A histidine sits amid the nonpolar side chains of this binding site, offering both a flat ring to rest against and nitrogens for hydrogen bonding. It belongs to a ribosomal protein eL8/eL30/eS12/Gadd45 domain-containing protein from ray-finned fishes (Actinopteri), and the sequence shown may be just one domain of it. The binder is a helical miniprotein of 72 residues.

Target sequence: MQSPGKSLKEALLCAQSEDRLTVGVYESAKIMTDDPDSVSFCVLAMDEEFECDIALQIHFTLIQSFCFDNDISIVRVSDMQRLVEIVGDKAEQLEDAHCVLITNPAEGSWEDPALEKLHLFCEESRRLNDWVPEISLPER

Starting binder: NPNESAEERRERRKKIMRLVLAVFYDGAMELDEALEELRKLTDDEELIYNIGRAYDEHMEKKLRRIKELLSQ

Predicted complex (target, then binder):
Amino acid sequence: MQSPGKSLKEALLCAQSEDRLTVGVYESAKIMTDDPDSVSFCVLAMDEEFECDIALQIHFTLIQSFCFDNDISIVRVSDMQRLVEIVGDKAEQLEDAHCVLITNPAEGSWEDPALEKLHLFCEESRRLNDWVPEISLPER
Amino acid sequence: NPNESAEERRERRKKIMRLVLAVFYDGAMELDEALEELRKLTDDEELIYNIGRAYDEHMEKKLRRIKELLSQ
Repeated sequence: MQSPGKSLKEALLCAQSEDRLTVGVYESAKIMTDDPDSVSFCVLAMDEEFECDIALQIHFTLIQSFCFDNDISIVRVSDMQRLVEIVGDKAEQLEDAHCVLITNPAEGSWEDPALEKLHLFCEESRRLNDWVPEISLPER
Repeated sequence: NPNESAEERRERRKKIMRLVLAVFYDGAMELDEALEELRKLTDDEELIYNIGRAYDEHMEKKLRRIKELLSQ
């Protein structure tokens, strides 16, 4: 099996190229509650800011519970800088990258193989009682 | 709520998330009003308390950031 970090980077880049990324805690939570069936994957950045911010911790708890209830695959990353490098085409406008969603492709579109590998990784992680597995994103 | 169905739990948690978004981001609900509604949805007193604390810190962080931008 190829590295989960490589698969995550590829899935994020693919989703970005197809305009299927949602970035931000508010924007992500809004879509999850309004249209959960459109959400394929969730990434939470549990970095040093998260560890010191009670509001982020509360929102992450709610997002995790929501993902579990709706069978949305979810992972965590600790390296915010690498996540921003992948999703931050508008870096000066990016105020919050603590939650990133990948949404479903258009009906009839080809499904991303990297995303399929991520779903399998998440399923195996849950079988091993690792409910929000950590992924290390590769450099560059 | 031990007799809650999976669908009832999903709807309850959706309502909880909407309350949090309404108070933290949309400005559509006052904190005290939101906490009153939240108590109808959950018995988790620790969650309710921490939401109140988180709101105060969230508003302080936003005010601090606004002051920084105005000083540029």

All structures and binding outcomes here are computed, and none comes from an experiment.

The histidine is the target's H59. The mostly helical surface around it includes Y26, A29, I54, A55, I58, L62 and F66, with the acidic D34, D53 and D69 toward the edges. In the starting design, the binder's first helix stretches from target D69 to Y26, while its third helix meets target I54, A55 and I58. Each variant is built on the best design so far and compared with it.

## Variant 1: F24E/K61P

F24E/K61P is predicted to bind far worse, and the starting design stays. Binder F24, in the first helix, rests against target H59, while K61, in the third, forms salt bridges with target E49 and D53. The variant has no reliable modelled pose, so its contacts are unknown. Glutamate replaces an aromatic ring with a charge, and proline removes a positive charge and tends to break helices. Either could be responsible.

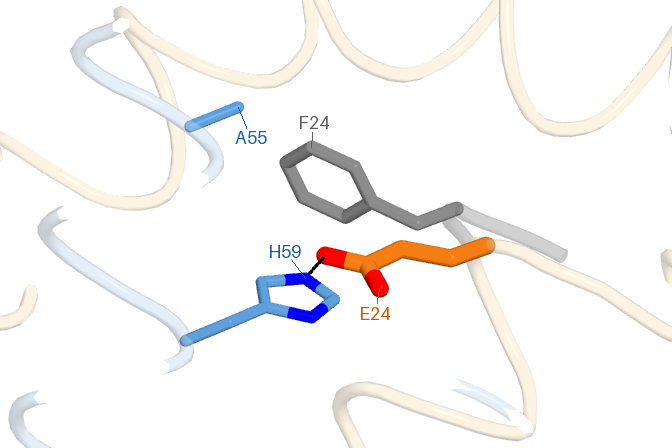
F24E near target A55 and H59, with the old side chain in gray, the new one in orange and target residues in blue. Here and below, any dashes link polar atoms that lie close in one sampled model; the discussion ignores those that don't recur across predictions.

## Variant 2: Y25N

With Y25N, computed binding is about the same, and the change is not kept. The binder's tyrosine lies against target Y26 and H59. Asparagine still touches Y26 and now hydrogen bonds to H59, while binder I51 and R53 pick up contacts with target I58 and I54. These gains may offset the loss of the large ring.

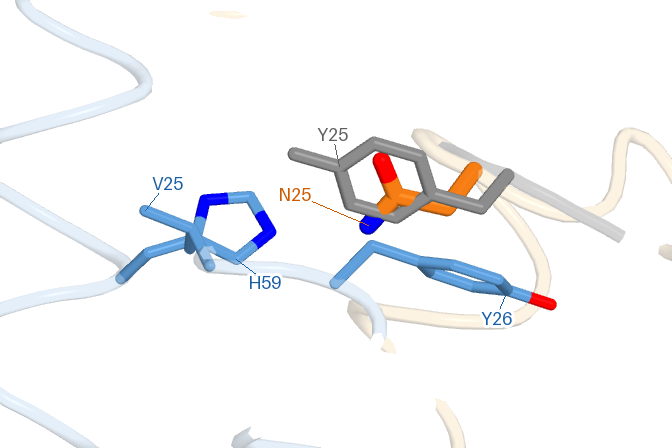
Y25N with target V25, Y26 and H59.

## Variant 3: R13I/K61F

The predicted effect of R13I/K61F is negative, so both changes are dropped. Binder R13, in the first helix, contacts target S65 and forms a salt bridge with D69. Isoleucine touches S65 and F66 instead, and phenylalanine at binder position 61 makes no lasting contact where lysine paired with target E49 and D53. Nonpolar contacts also shift elsewhere, with both gains and losses. Giving up salt bridges at both ends of the interface is a plausible cause, though the two changes cannot be separated.

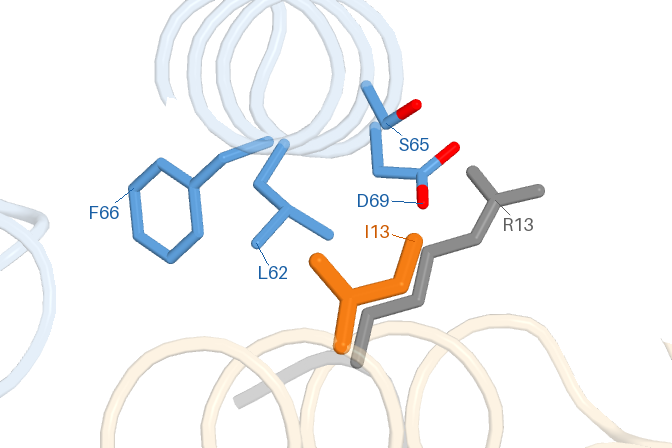
R13I with target L62, S65, F66 and D69.

## Variant 4: M17V/L47V

M17V/L47V is expected to reduce affinity sharply and is discarded. Binder M17 reaches from the first helix to target A29, T33, L62 and I63, whereas L47, in the third helix, only grazes target I58. No dependable pose emerges for the variant. Valine is probably too short to fill the methionine's space, but it also favors helices less than either original residue, so both changes may contribute.

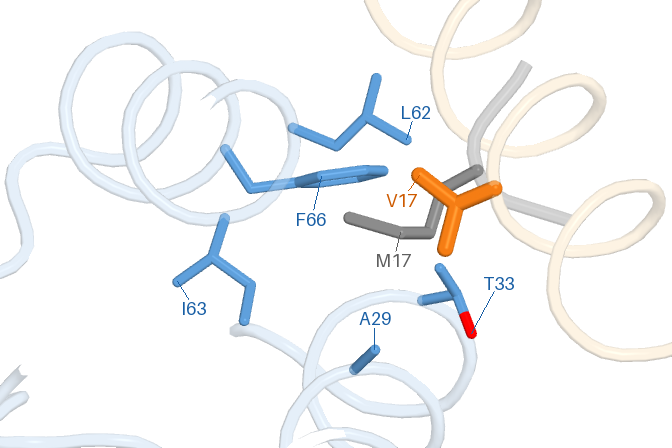
M17V with target A29, T33, L62, I63 and F66.

## Variant 5: L21A/F24H

For L21A/F24H, computed binding goes down steeply, leaving the starting design in place. Binder L21 sits against target Y26 and A29, about a helical turn from the contact between binder F24 and target H59. Alanine removes most of the leucine side chain, and histidine is smaller and more polar than phenylalanine. The model cannot place this variant with confidence, perhaps because two neighboring parts of the nonpolar face are weakened at once.

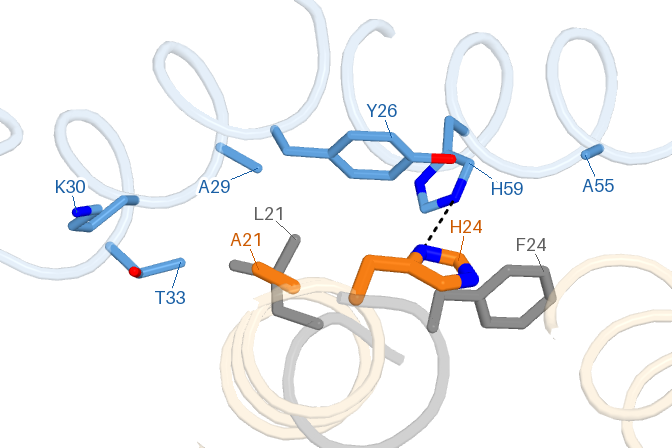
L21A/F24H with target Y26, A29, K30, T33, A55 and H59.

## Variant 6: D26E/E57Q

D26E/E57Q is expected to enhance affinity and becomes the best design so far. At the end of the binder's first helix, E26 keeps the hydrogen bond and packing that aspartate had with target Y26. In the third helix, Q57 touches target I54 as glutamate did and adds a hydrogen bond to its backbone.

Glutamine has nearly the shape of glutamate, but it is neutral and its amide can donate hydrogen bonds. That should suit a spot beside the target's acidic D53, although this pair alone does not show which change matters.

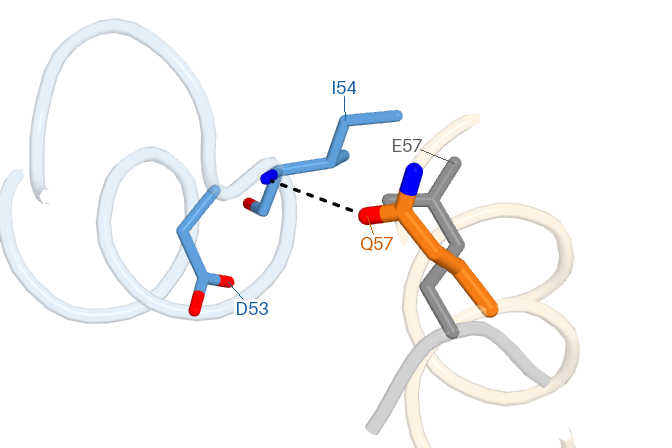
E57Q with target D53 and I54.

## Variant 7: R13V/E26R

R13V/E26R is predicted to bind worse and is not carried forward. Valine at binder position 13 trades the salt bridge with target D69 for contact with F66. Arginine at binder position 26 still leans on target Y26 but loses the hydrogen bond. A new hydrogen bond from binder R9 to target S65 and some rearranged packing apparently do not compensate. As in variant 3, a nonpolar residue at position 13 accompanies a predicted loss, but again it has a partner change.

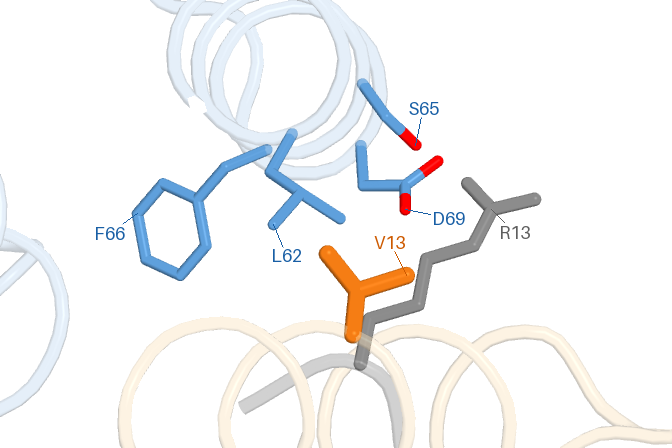
R13V with target L62, S65, F66 and D69.

## Variant 8: A54G

A54G leaves predicted affinity essentially unchanged, so alanine stays. In the binder's third helix, its methyl group meets target I54 and A55. Glycine has no side chain and only brushes target I54, A55 and I58. In this design, the methyl contact seems to be dispensable.

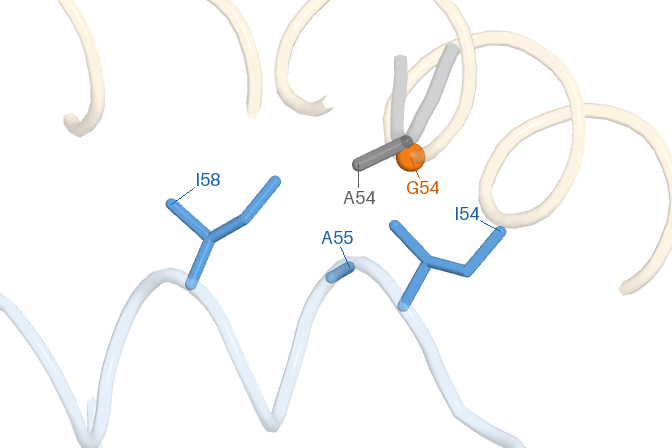
A54G with target I54, A55 and I58.

## Variant 9: F24K

The predicted effect of F24K is strongly negative, and phenylalanine is retained. In the best design so far, binder F24 fits against target A55 and H59. With lysine there, no trustworthy pose is found. Because the change is made alone, it shows the sensitivity of position 24 that variants 1 and 5 could only suggest. A flexible, charged side chain is probably a poor substitute for a ring in this largely nonpolar spot.

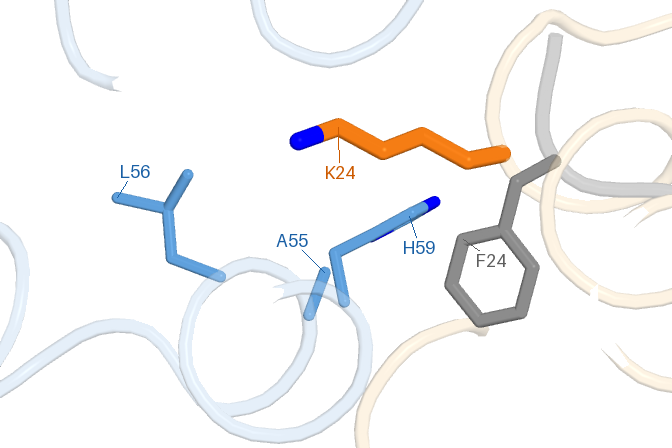
F24K with target A55, L56 and H59.

## Variant 10: R13H/L38I

Computed binding goes up with R13H/L38I, and both changes join D26E/E57Q in the best design so far. Binder H13 stays against target D69, with a hydrogen bond in place of the salt bridge. Position 38, in the binder's second helix, has no persistent target contact as leucine or isoleucine. Elsewhere, binder L21 loses a contact with target K30.

Unlike isoleucine and valine, histidine preserves a polar interaction with D69, so a salt bridge from position 13 appears unnecessary. The contacts do not clearly explain the gain, and L38I could contribute through the binder's own fold.

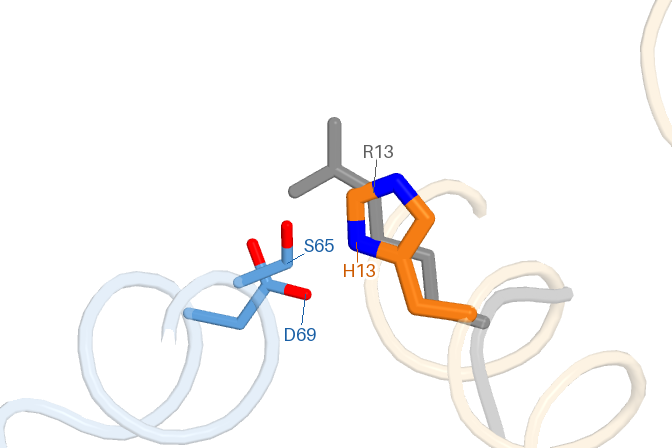
R13H with target S65 and D69.

## Variant 11: Y25L/Q57L

Y25L/Q57L is predicted to bind much worse and is set aside. Binder Y25 lies against target Y26 and H59, while Q57 touches target D53 and I54 and hydrogen bonds to the backbone of C52 and I54. The variant yields no convincing pose. Leucine cannot form side-chain hydrogen bonds, which makes Q57L a suspect. Still, the earlier tolerance of polar asparagine at position 25 does not mean that leucine is harmless there.

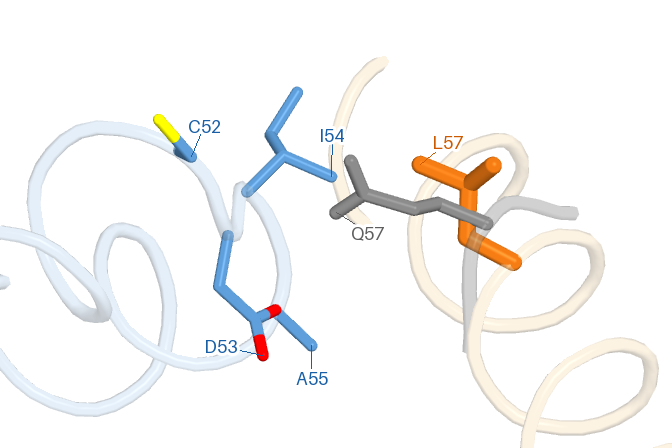
Q57L with target C52, D53, I54 and A55.

## Variant 12: A54G

A54G, now made on the design carrying R13H/L38I, is expected to enhance affinity and is kept. Glycine again gives up the methyl contact and only skims target I54 and A55, but this time binder H58 gains contact with target A55. Removing the methyl may let the third helix settle differently against the target. The same change was neutral in variant 8, so its benefit may depend on the rest of the design or reflect variation between predictions.

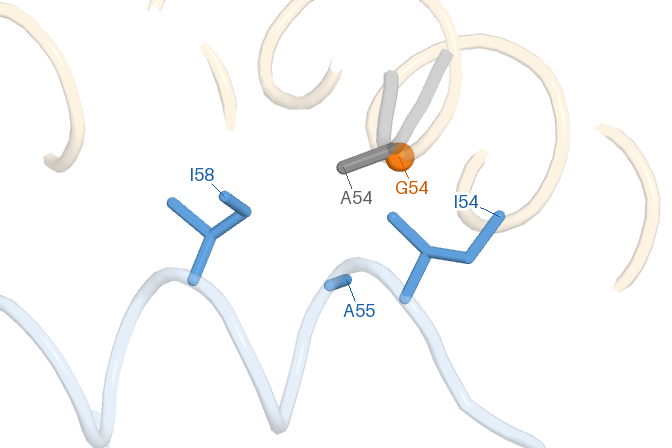
A54G with target I54, A55 and I58.

## Variant 13: Q57E

Computed binding goes down with Q57E, so glutamine remains. Binder Q57 hydrogen bonds to the backbone of target C52 and I54. Glutamate bonds to the backbone of I54 and A55 instead, but brings its negative charge close to target D53. Binder F24 and H58 both lose contact with target A55, although Y25 gains a hydrogen bond to target H59.

Charge repulsion is a likely explanation. This reversal isolates one half of variant 6 and supports the idea that E57Q contributed to that predicted gain.

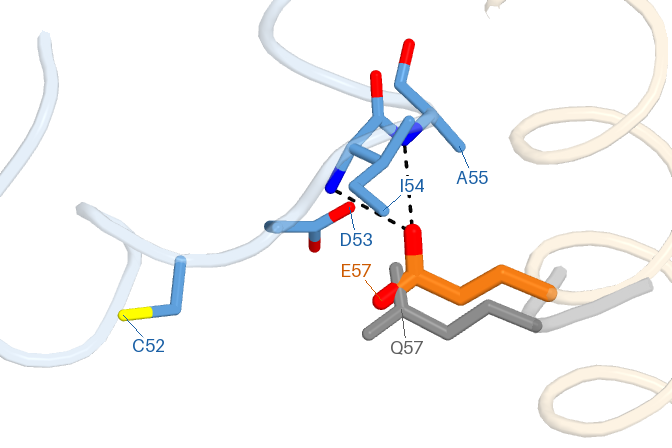
Q57E with target C52, D53, I54 and A55.

## Variant 14: R10L/K61D

R10L/K61D is expected to reduce affinity greatly, and neither change is adopted. In the binder's first helix, R10 lies against target D69, whereas leucine contacts F66. At binder position 61, aspartate loses the salt bridge to target D53 and finds no stable partner. Binder H58 also comes away from target A55. Both changes remove a positive charge near an acidic target residue, and K61D adds a negative one, so a poorer charge match probably contributes.

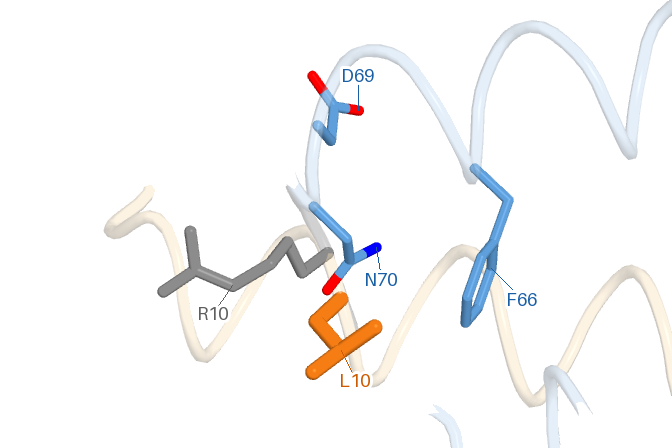
R10L with target F66, D69 and N70.

## Variant 15: I51L/G54D

I51L/G54D has a large negative predicted effect, and the best design so far is unchanged. Binder I51 contacts target I58, and G54 lies close to target I54 and A55. The variant's pose is too uncertain to read. Aspartate adds bulk and charge where only glycine and alanine have been accommodated, making it the likelier cause, though the subtler I51L is not tested alone.

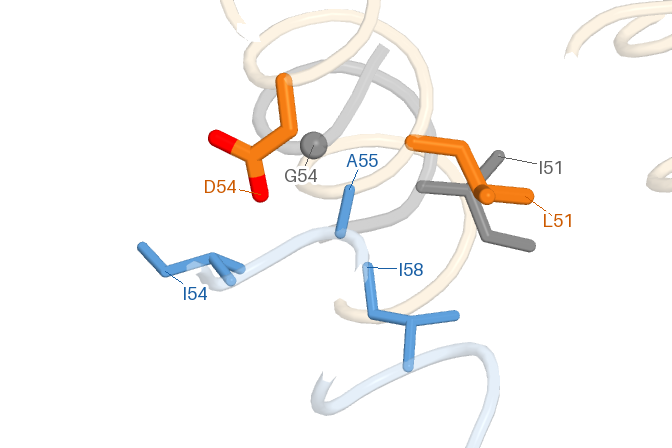
I51L/G54D with target I54, A55 and I58.

## Variant 16: L47D

L47D is predicted to bind far worse, so leucine stays. Binder L47, only marginally involved at the start, now rests on target I58. Aspartate makes no consistent target contact. Binder N50 loses I58 as well, and the distant H13 loses its packing against target D69. A charge beside this nonpolar patch may shift the whole binder, which would explain why the losses spread so far.

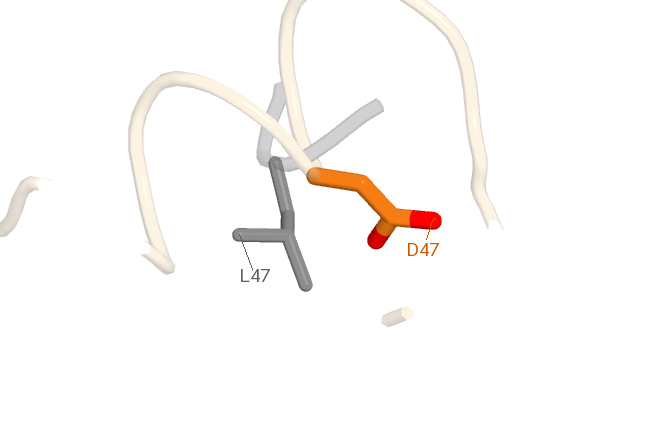
L47D with the old binder laid onto the new pose, where no target residue is close enough to be drawn.

## Variant 17: F24M

With F24M, computed binding goes down, and the change is not kept. Methionine touches target A55 and H59 just as phenylalanine does, and binder M17 gains a contact with target F66, so the contacts alone do not explain the decline. It is milder than with lysine, suggesting that nonpolar character preserves the pose while a flat, rigid ring fits it better.

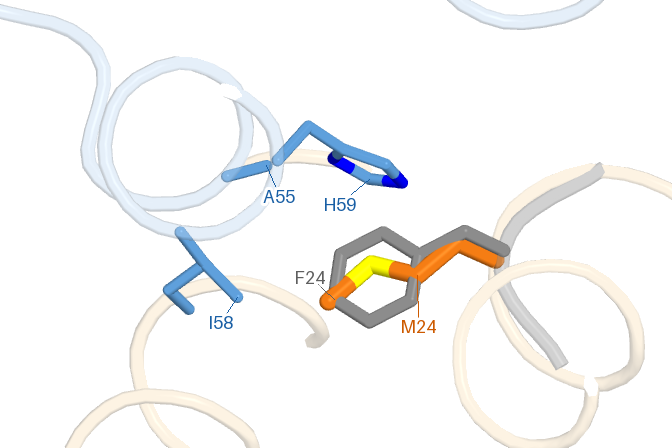
F24M with target A55, I58 and H59.

## What the predictions favor

The best design overall comes from variant 12 and carries R13H/D26E/L38I/A54G/E57Q. It is predicted to bind far better than the starting design, with a confidently modelled interface.

Final binder: NPNESAEERRERHKKIMRLVLAVFYEGAMELDEALEEIRKLTDDEELIYNIGRGYDQHMEKKLRRIKELLSQ

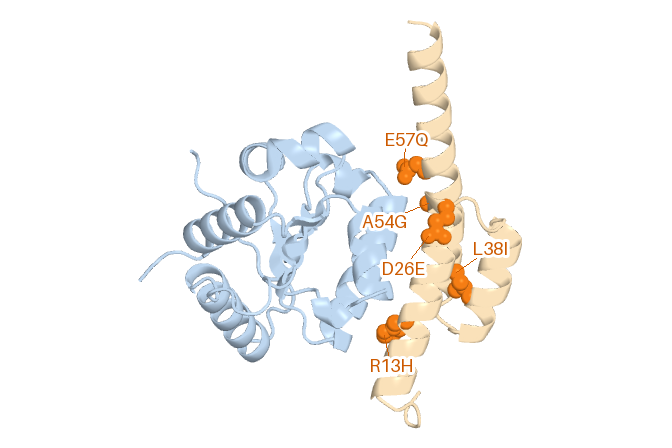
The final complex, with the target in pale blue, the binder in pale orange and the side chains that differ from the start as orange spheres.

The predictions favor a nonpolar center on the binder's first helix. Phenylalanine at position 24, against target A55 and H59, does better than methionine and much better than lysine. Binder M17 and L21 cover the patch around target A29 and are worth keeping large, although they were shortened only in paired changes. Position 25 accepts tyrosine or asparagine.

On the binder's third helix, the preferences are leucine at 47 against target I58, glycine or alanine at 54, and neutral glutamine at 57 for hydrogen bonding to the target backbone. Aspartate at 47 and glutamate at 57 each lower computed binding on their own, and aspartate at 54 is also suspect.

Around the edges, the favored designs keep polar or positive side chains: binder R9, R10 and H13 at target D69, R18 at target D34, K61 at target D53, and an acidic residue at binder position 26 to hydrogen bond with target Y26. The evidence here comes from modelled contacts and paired changes, but it argues against trading these interactions for nonpolar contacts or facing the target's acidic residues with more negative charge.